# Reading a nanobody interface, mutation by mutation

The target is a peptidase S24/S26A/S26B/S26C domain-containing protein from a Legionellales bacterium, possibly just one domain of it. The binder is a 114-residue nanobody.

Target sequence: MSDSVNEVPFLALIGNSTVNSAIEYVETSVDVSDNAFAVKAENDAFEPVISKDCTLIVEPNAELKEQSFAVIEHGGKQGIYFVKQNDAQEYIVTSNFVDNQYSKLMDESTIKGMVVQVKRLLDQ

Starting nanobody: QVQLVESGGGLVQAGGSLRLSCAASGSDFPPLIMGWYRQAPGKQRELVAAIYSNGIINYADSVKGRFTLSRDNAKNTVYLQMNSLKPEDTAVYYCNVAQKRQYWGQGTQVTVSS

In silico complex, binder last:
């Protein structure tokens, strides 16, 4: 029987969000580890792939892969980044699809997890 | 499976202090969220303080400025320093680990006498 509901808690990203007075959970149908969490896309940096206010399910145990989104801690702040590889097979990241600026993933950066599900609001 | 070991409750006079601790075991990773809830007789269980794996700490308004939550990641242990205790802080305090599943301690009684 596989009718169990999976839930993961929302985490506020350091430097980008206000902290709520209670822990909020969101349902997910994706099998995720016990340390999986949800974050909200608070801007349109990655439109139309990730819409503002989408919920992103993040898996810390997933391997880093190119052409994927990740939550990365960088310089004491956390944010959503798109990850790809350059011609030298080094990982490079961007915080938006607007200015086409990629930076090399630095040793001091910490990958908090890979986005494994995007939950979108449906228009009426 | 996560197991929680709580300590530090007891009886204290108003204005006094107590320090609660809770150690989590049975996980290979630091827990995503650790913290404390409390429940007074006839009331719903309420959040007191929680610390997230990214270091953000959330306090209930009623305890902000008086209680301090801290964490030792190497030991998967959280500490709740409770200062300036009031009779209305009297409750059973429950350690909580919140990941995909929530885990709860057995509870420890805190009683603040006037």
């Amino acid at each position: 029987m596989s009718d169990s509901v999976n839930e993961v808690p929302f985490l506020a990203l350091i430097g980008n969000s206000t902290v709520n007075s209670a822990i909020e959970y969101v349902e997910t149908s994706v099998d995720v580890s016990d340390n999986a969490f949800a974050v909200k896309a608070e801007n349109d940096a990655f439109e139309p792939v990730i819409s503002k206010d989408c919920t992103l399910i993040v898996e810390p145990n997933a391997e880093l892969k190119e052409q994927s989104f990740a939550v990365i801690e960088h310089g004491g702040k956390q944010g959503i980044y798109f990850v790809k590889q350059n011609d030298a097979q080094e990982y490079i990241v961007t915080s938006n699809f607007v200015d086409n600026q990629y930076s090399k993933l630095m040793d001091e950066s910490t990958i908090k997890g890979m986005v494994v599900q995007v939950k979108r609001l449906l228009d009426q | 499976q996560v197991q929680l070991v709580e300590s530090g409750g007891g009886l204290v006079q108003a204005g006094g202090s107590l320090r609660l601790s809770c150690a989590a075991s049975g996980s290979d990773f630091p827990p995503l969220i650790m913290g404390w809830y409390r429940q007074a007789p006839g009331k719903q269980r309420e959040l007191v303080a929680a610390i997230y794996s990214n270091g953000i700490i959330n306090y209930a308004d009623s305890v902000k400025g008086r209680f301090t939550l801290s964490r030792d990641n190497a030991k998967n242990t959280v500490y709740l320093q409770m200062n300036s205790l009031k009779p209305e802080d009297t409750a059973v305090y429950y350690c909580n680990v919140a990941q995909k599943r929530q885990y709860w301690g057995q509870g420890t009684q805190v009683t603040v006498s006037s």

The target's site combines strand residues, including Pro9, Tyr25 and Gln78, with loop residues, including Leu11, Ala12, Ile23 and Val32 through Ala36. Numbering is sequential along each chain rather than by an antibody scheme.

All structures and binding changes here come from a model's assessment of each variant, not from experiment. Each round is compared with the parent sequence, the best design so far. The first parent is the starting nanobody, which the model cannot place confidently on the target.

## Round 1: N54R

What happens when Asn54, in the binder's CDR2, becomes a long, positive arginine?

Prediction: N54R underperforms in silico. Neither parent nor variant docks convincingly, so contacts cannot explain the difference. Asn54 stays.

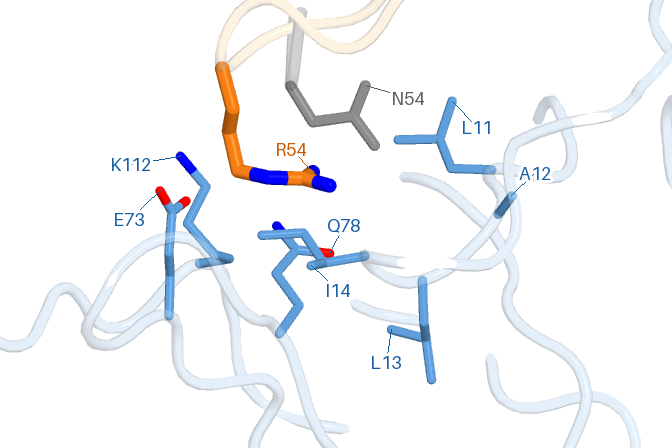
N54R near target Ala12, Ile14, Glu73 and Gln78, with the old side chain gray, the new one orange and target residues blue. Here and below, any dashes link polar atoms that lie close in one sampled model; the discussion ignores those that don't recur across predictions.

## Round 2: Y52Q+K100R

How does the binder fare with glutamine for tyrosine in CDR2 and arginine for lysine in CDR3?

Prediction: The modelled interaction gets much stronger, and this variant becomes the parent. A definite binding arrangement now appears. Gln52 lies against target Leu11 and Ala12 and hydrogen-bonds to the Ala12 backbone. Arg100 bonds to the backbone of target Val5 and Val32, also contacting Val8 and Asp34. Both side chains can donate hydrogen bonds to exposed main chain, though this round cannot divide the credit.

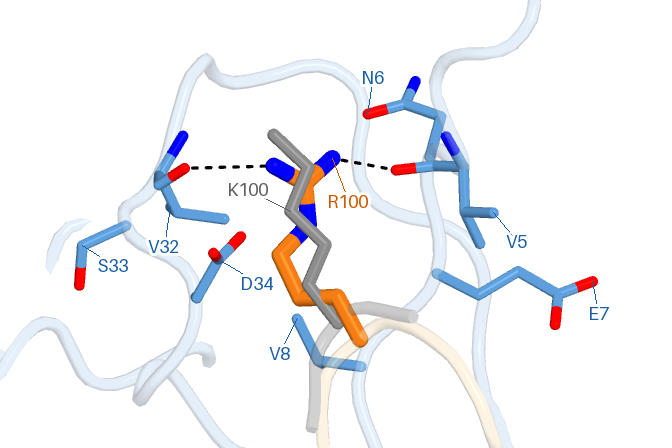
K100R among target Val5, Val8, Val32 and Asp34.

## Round 3: Q52Y

What if CDR2 position 52 returns to tyrosine while Arg100 stays?

Prediction: The variant is a far poorer predicted binder. Gln52's contacts with target Leu11 and Ala12 give way to an uncertain placement, so Arg100 is not enough by itself. A rigid ring probably cannot reproduce the fit and backbone bond of a flexible amide. Gln52 is kept.

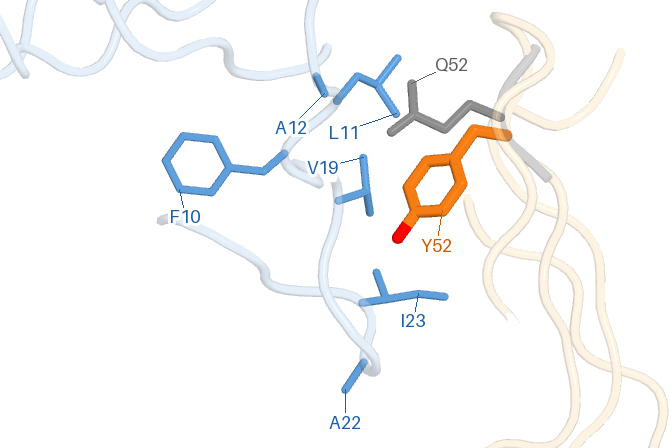
Q52Y beside target Leu11, Ala12 and Ile23.

## Round 4: Q52F+Q99R

What follows from phenylalanine at CDR2 position 52 and arginine at CDR3 position 99?

Prediction: The pair is predicted to be strongly deleterious, and the parent stands. In the parent, Gln52 bonds to target Ala12 and the backbone of Gln99 to target Tyr25; the variant has no reliable arrangement. Phenylalanine's side chain cannot hydrogen-bond, which may suffice as an explanation, leaving Arg99's effect unknown.

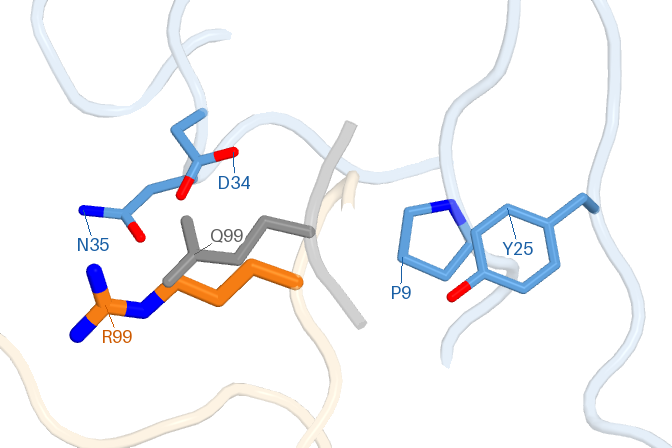
Q99R near target Pro9, Tyr25, Asp34 and Asn35.

## Round 5: N58E+R100T

Suppose CDR2 gains a negative charge and CDR3 loses a positive one: what then?

Prediction: The modelled interaction gets much weaker, so neither mutation is kept. Asn58 rests against target Val19 in the parent, while Arg100 spans target Val5, Val32 and Asp34. The variant cannot be positioned with confidence. Lost reach and a more negative binder facing an acidic target are both plausible causes.

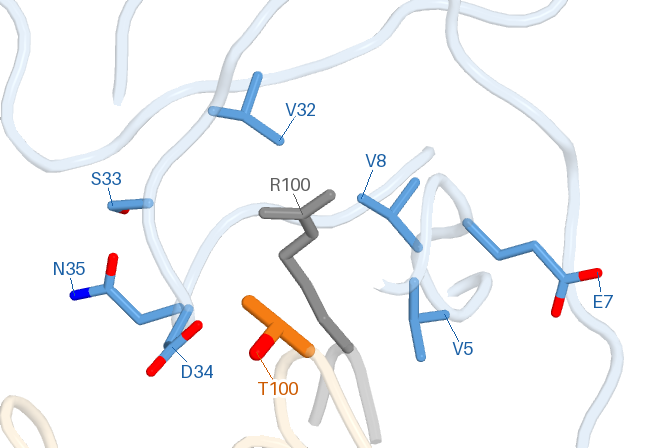
R100T, with the variant laid onto the earlier design's pose, near target Val5, Val8, Val32 and Asp34.

## Round 6: N54V

How does a small, branched hydrophobe do at CDR2 position 54?

Prediction: N54V is a poorer predicted binder and is dropped. Asn54 hydrogen-bonds to target Gln78 and the Ala12 backbone, whereas valine only grazes target Glu73, Gln78 and Lys112. Binder Gln52 and Ile56 also lose their packing against Ala12, suggesting that the amide holds this loop in place. Elsewhere, binder Phe29 gains contact with target Asp34, and Arg100 trades its bond to target Val5 for one to Asn6.

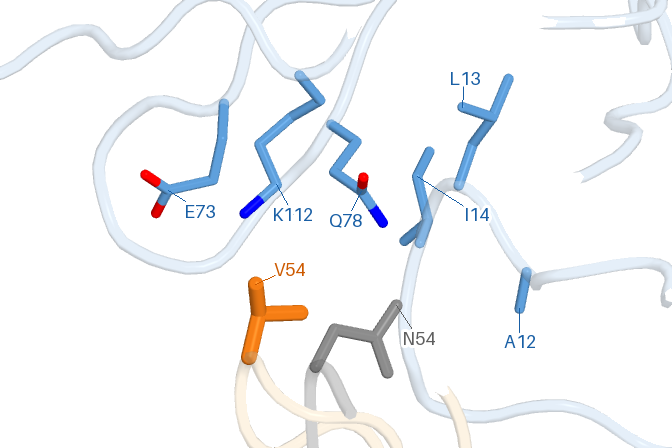
N54V beside target Ala12, Glu73, Gln78 and Lys112.

## Round 7: L32S+A98V

What comes of a smaller, polar residue in CDR1 together with a larger one in CDR3?

Prediction: The variant underperforms badly in silico, and the parent is unchanged. Binder Leu32 covers target Pro9, Leu11, Asn35 and Phe37, while Ala98 just brushes target Ile23 and Tyr25. With both replaced, docking becomes uncertain. Serine may leave a largely hydrophobic patch uncovered, or valine may crowd its neighbours.

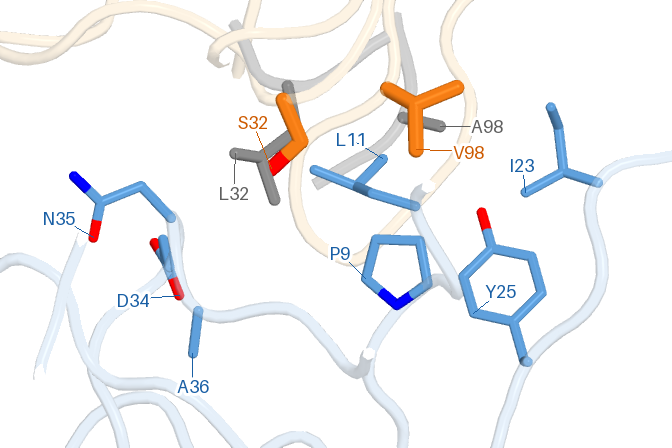
L32S+A98V near target Pro9, Leu11, Ile23, Tyr25 and Asn35.

## Round 8: I33Y+Q102N

What about enlarging CDR1 position 33 and shortening CDR3 position 102?

Prediction: This combination is predicted to be highly deleterious and is set aside. The parent's Ile33 nestles against target Leu11 and Ile23, and its Gln102 against target Tyr25. The model finds no trustworthy fit for the variant. Tyrosine could be too bulky or asparagine too short; the effects are not separated.

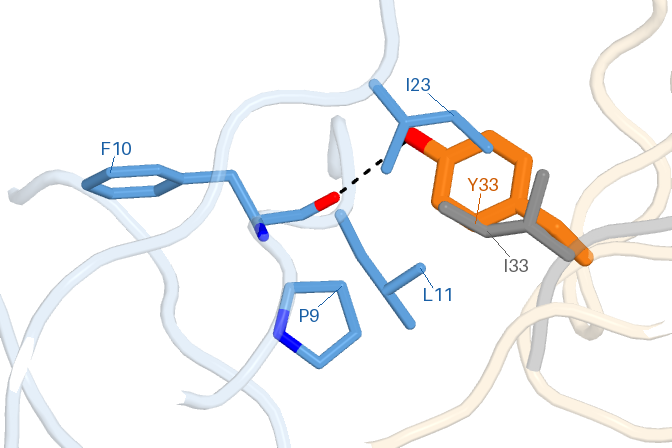
I33Y beside target Pro9, Phe10, Leu11 and Ile23.

## Round 9: N58K

Where does lysine at CDR2 position 58 leave the binder?

Prediction: N58K outperforms its parent in silico and is carried forward. Asn58's packing against target Val19 becomes a glancing contact with Val19 and Ser21, while binder Ala98 settles against target Ile23. These shifts do not clearly explain the gain. Added positive charge may suit a target that is acidic overall, but no salt bridge appears here.

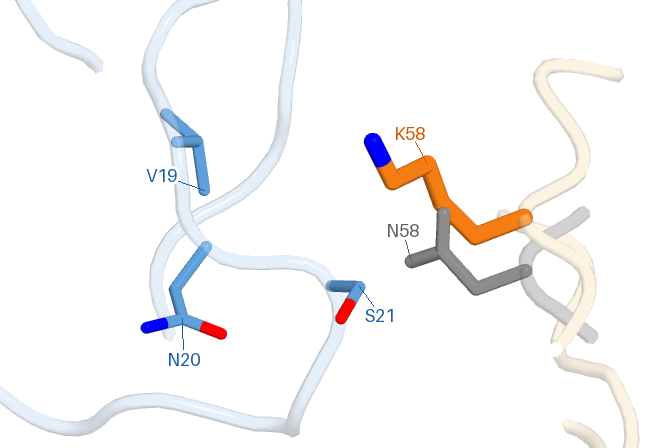
N58K near target Val19, Asn20 and Ser21.

## Round 10: F29Y+Q99L

What is the effect of adding a hydroxyl in CDR1 and replacing an amide with leucine in CDR3?

Prediction: The modelled interaction gets stronger, and both mutations join the parent. Phe29 contacts target Asn35; Tyr29 keeps that contact, adds Asp34 and hydrogen-bonds to target Asn61. Leu99 preserves the bond from its own backbone to target Tyr25 but lacks Gln99's bond to the Asp34 backbone. The hydroxyl is an appealing explanation, although neither mutation is tested alone.

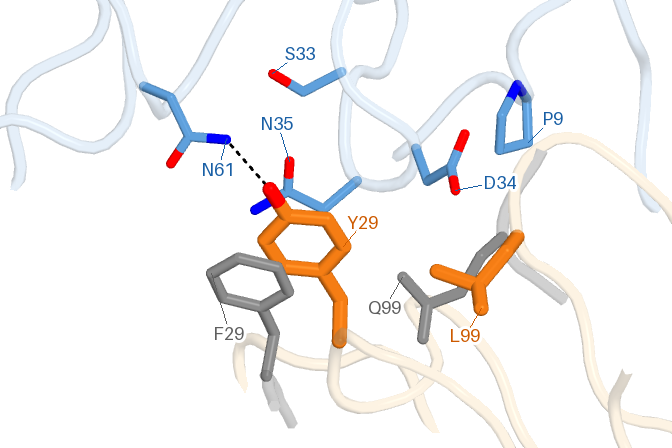
F29Y+Q99L near target Pro9, Asp34, Asn35 and Asn61.

## Round 11: Q52L+R100P

How do leucine at CDR2 position 52 and proline at CDR3 position 100 perform?

Prediction: Together they make a much poorer predicted binder, which is discarded. In this parent, Arg100 bonds to target Asn6 and the backbone of Glu7 and Val32, and Gln52 still bonds to target Ala12. Neither replacement side chain can hydrogen-bond, and proline also constrains the loop. Either could explain why no dependable complex emerges.

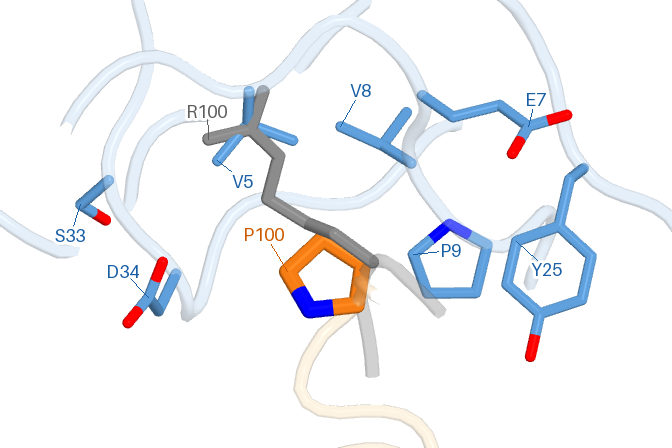
R100P near target Val5, Glu7, Val8 and Asp34.

## Round 12: A98D

What does aspartate do at position 98 of CDR3?

Prediction: A98D is predicted to be severely deleterious, so alanine remains. The parent's Ala98 makes only light contact with target Ile23 and Tyr25, yet this single mutation leaves the binder without a clear placement. A carboxylate beside those largely nonpolar residues would probably shed water without finding a compensating partner. Light contact does not mean that a position accepts anything.

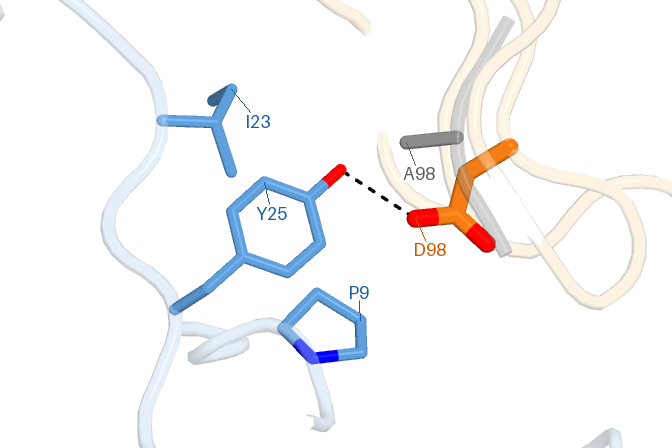
A98D beside target Pro9, Ile23 and Tyr25.

## Round 13: R100T

What happens with threonine at CDR3 position 100 as the only mutation?

Prediction: R100T underperforms by a wide margin in silico, and Arg100 stays. Threonine touches target Asp34 and hydrogen-bonds to it, including backbone to backbone, but arginine's bonds to target Asn6, Glu7 and Val32 disappear. Binder Tyr37 gains contact with target Ile23 as Gln102 loses it, and Leu99 meets Asp34. These new contacts apparently cannot replace a long, positive side chain bridging two stretches of the target.

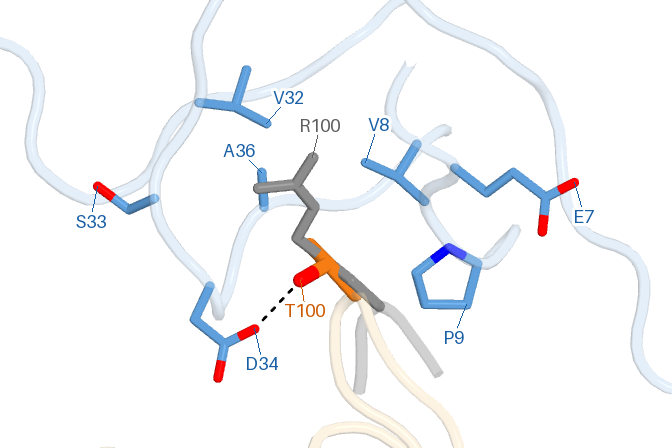
R100T among target Glu7, Val8, Val32 and Asp34.

## Round 14: L32F+R101L

How does the binder respond to phenylalanine in CDR1 and leucine in CDR3?

Prediction: The modelled interaction becomes far weaker, and the parent is retained. Binder Leu32 fits against target Pro9, Leu11 and Asn35, while Arg101 only skims target Tyr25. The variant's position is unresolved. The ring may overfill leucine's space, though losing Arg101's charge could also matter.

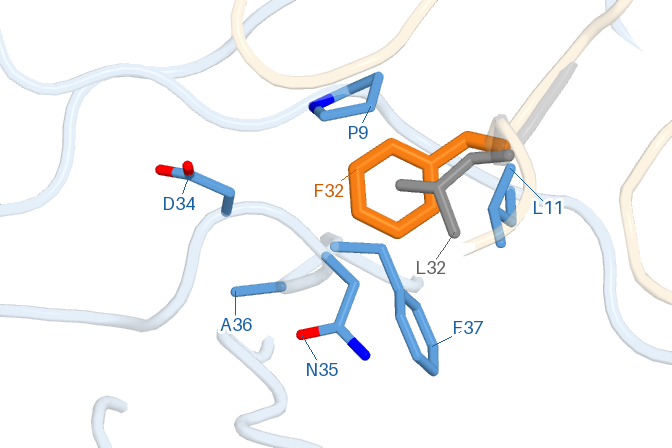
L32F, with the variant laid onto the earlier design's pose, near target Pro9, Leu11, Asn35 and Phe37.

## Round 15: L99S+R100H

What if two neighbouring CDR3 residues become serine and histidine?

Prediction: The pair underperforms sharply in silico and goes no further. Leu99's backbone bond to target Tyr25 and Arg100's hydrogen-bond network give way to uncertain docking. Histidine is shorter than arginine and mostly uncharged, so it probably cannot make the same bridge. Serine's share is unknown.

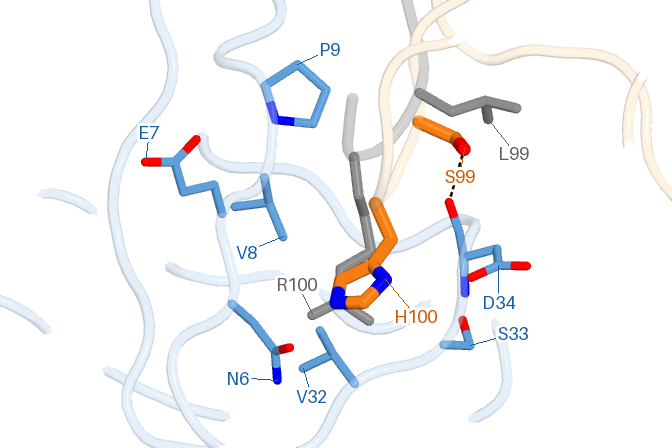
L99S+R100H near target Asn6, Glu7, Val32 and Asp34.

## Round 16: Q52Y+L99G

How does tyrosine at CDR2 position 52 fare alongside glycine at CDR3 position 99?

Prediction: The variant is a far poorer predicted binder, leaving the parent in place. With no credible complex, neither Gln52's bond to target Ala12 nor Leu99's to target Tyr25 has a clear counterpart. Q52Y alone has a similar effect in round 3, so any cost of glycine's flexibility is hidden.

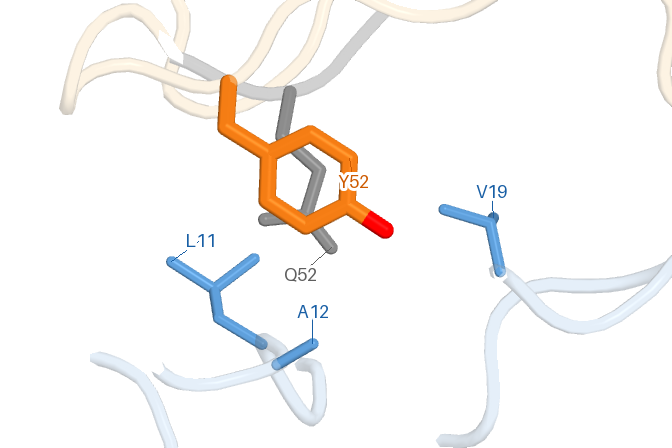
Q52Y beside target Leu11, Ala12 and Val19.

## Round 17: N54L+R101F

What results from leucine at CDR2 position 54 and phenylalanine at CDR3 position 101?

Prediction: The pair is predicted to be deleterious and is not adopted. Leu54 contacts target Leu11, Phe37 and Lys112 and bonds to Gln78 through its own backbone, but lacks Asn54's bond to Ala12. Phe101, like arginine, hardly reaches target Tyr25. Gln52 loses its packing against target Ala12, and Arg100 loses its Glu7 bond and Asp34 contact. The resemblance to round 6 suggests a cost from removing the amide, though Phe101 may contribute.

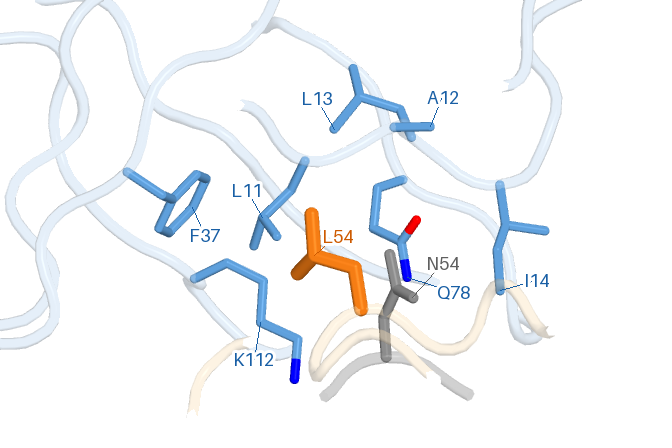
N54L among target Leu11, Ala12, Phe37, Gln78 and Lys112.

## What this target wants from a binder

The best design is the round 10 variant, F29Y+Y52Q+N58K+Q99L+K100R. It is a far better predicted binder than the start, with a confidently modelled interface.

Final nanobody: QVQLVESGGGLVQAGGSLRLSCAASGSDYPPLIMGWYRQAPGKQRELVAAIQSNGIIKYADSVKGRFTLSRDNAKNTVYLQMNSLKPEDTAVYYCNVALRRQYWGQGTQVTVSS

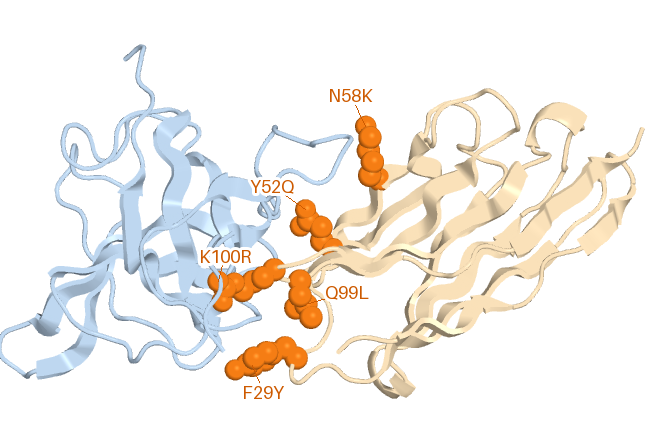
The whole final complex, with the target pale blue, the binder pale orange and side chains that differ from the start as orange spheres.

The predictions favor polar side chains that reach the target's exposed backbone. Binder Gln52 and Asn54 supply amides to target Ala12, with Asn54 also bonding to Gln78. Arg100 supplies the length and hydrogen-bond donors to link target Asn6, Glu7 and Val32. Single mutations support all three positions.

The modelled packing favors medium-sized aliphatic residues: binder Leu32 and Ile33 against target Pro9, Leu11 and Ile23, and Ile56 against Ala12 and Ile14. Positions 32 and 33 are changed only in pairs and 56 never, so these preferences are less certain. Around them, binder Tyr29 reaches target Asn61, Gln102 and the Leu99 backbone engage target Tyr25, and Lys58 is favored despite little contact. Binder Asp28 lies close to the like-charged target Asp34, a possible liability that remains untested.

The predictions argue against aromatic rings at binder position 52, hydrophobic replacements at 54, a negative charge at 98 and shorter side chains at 100.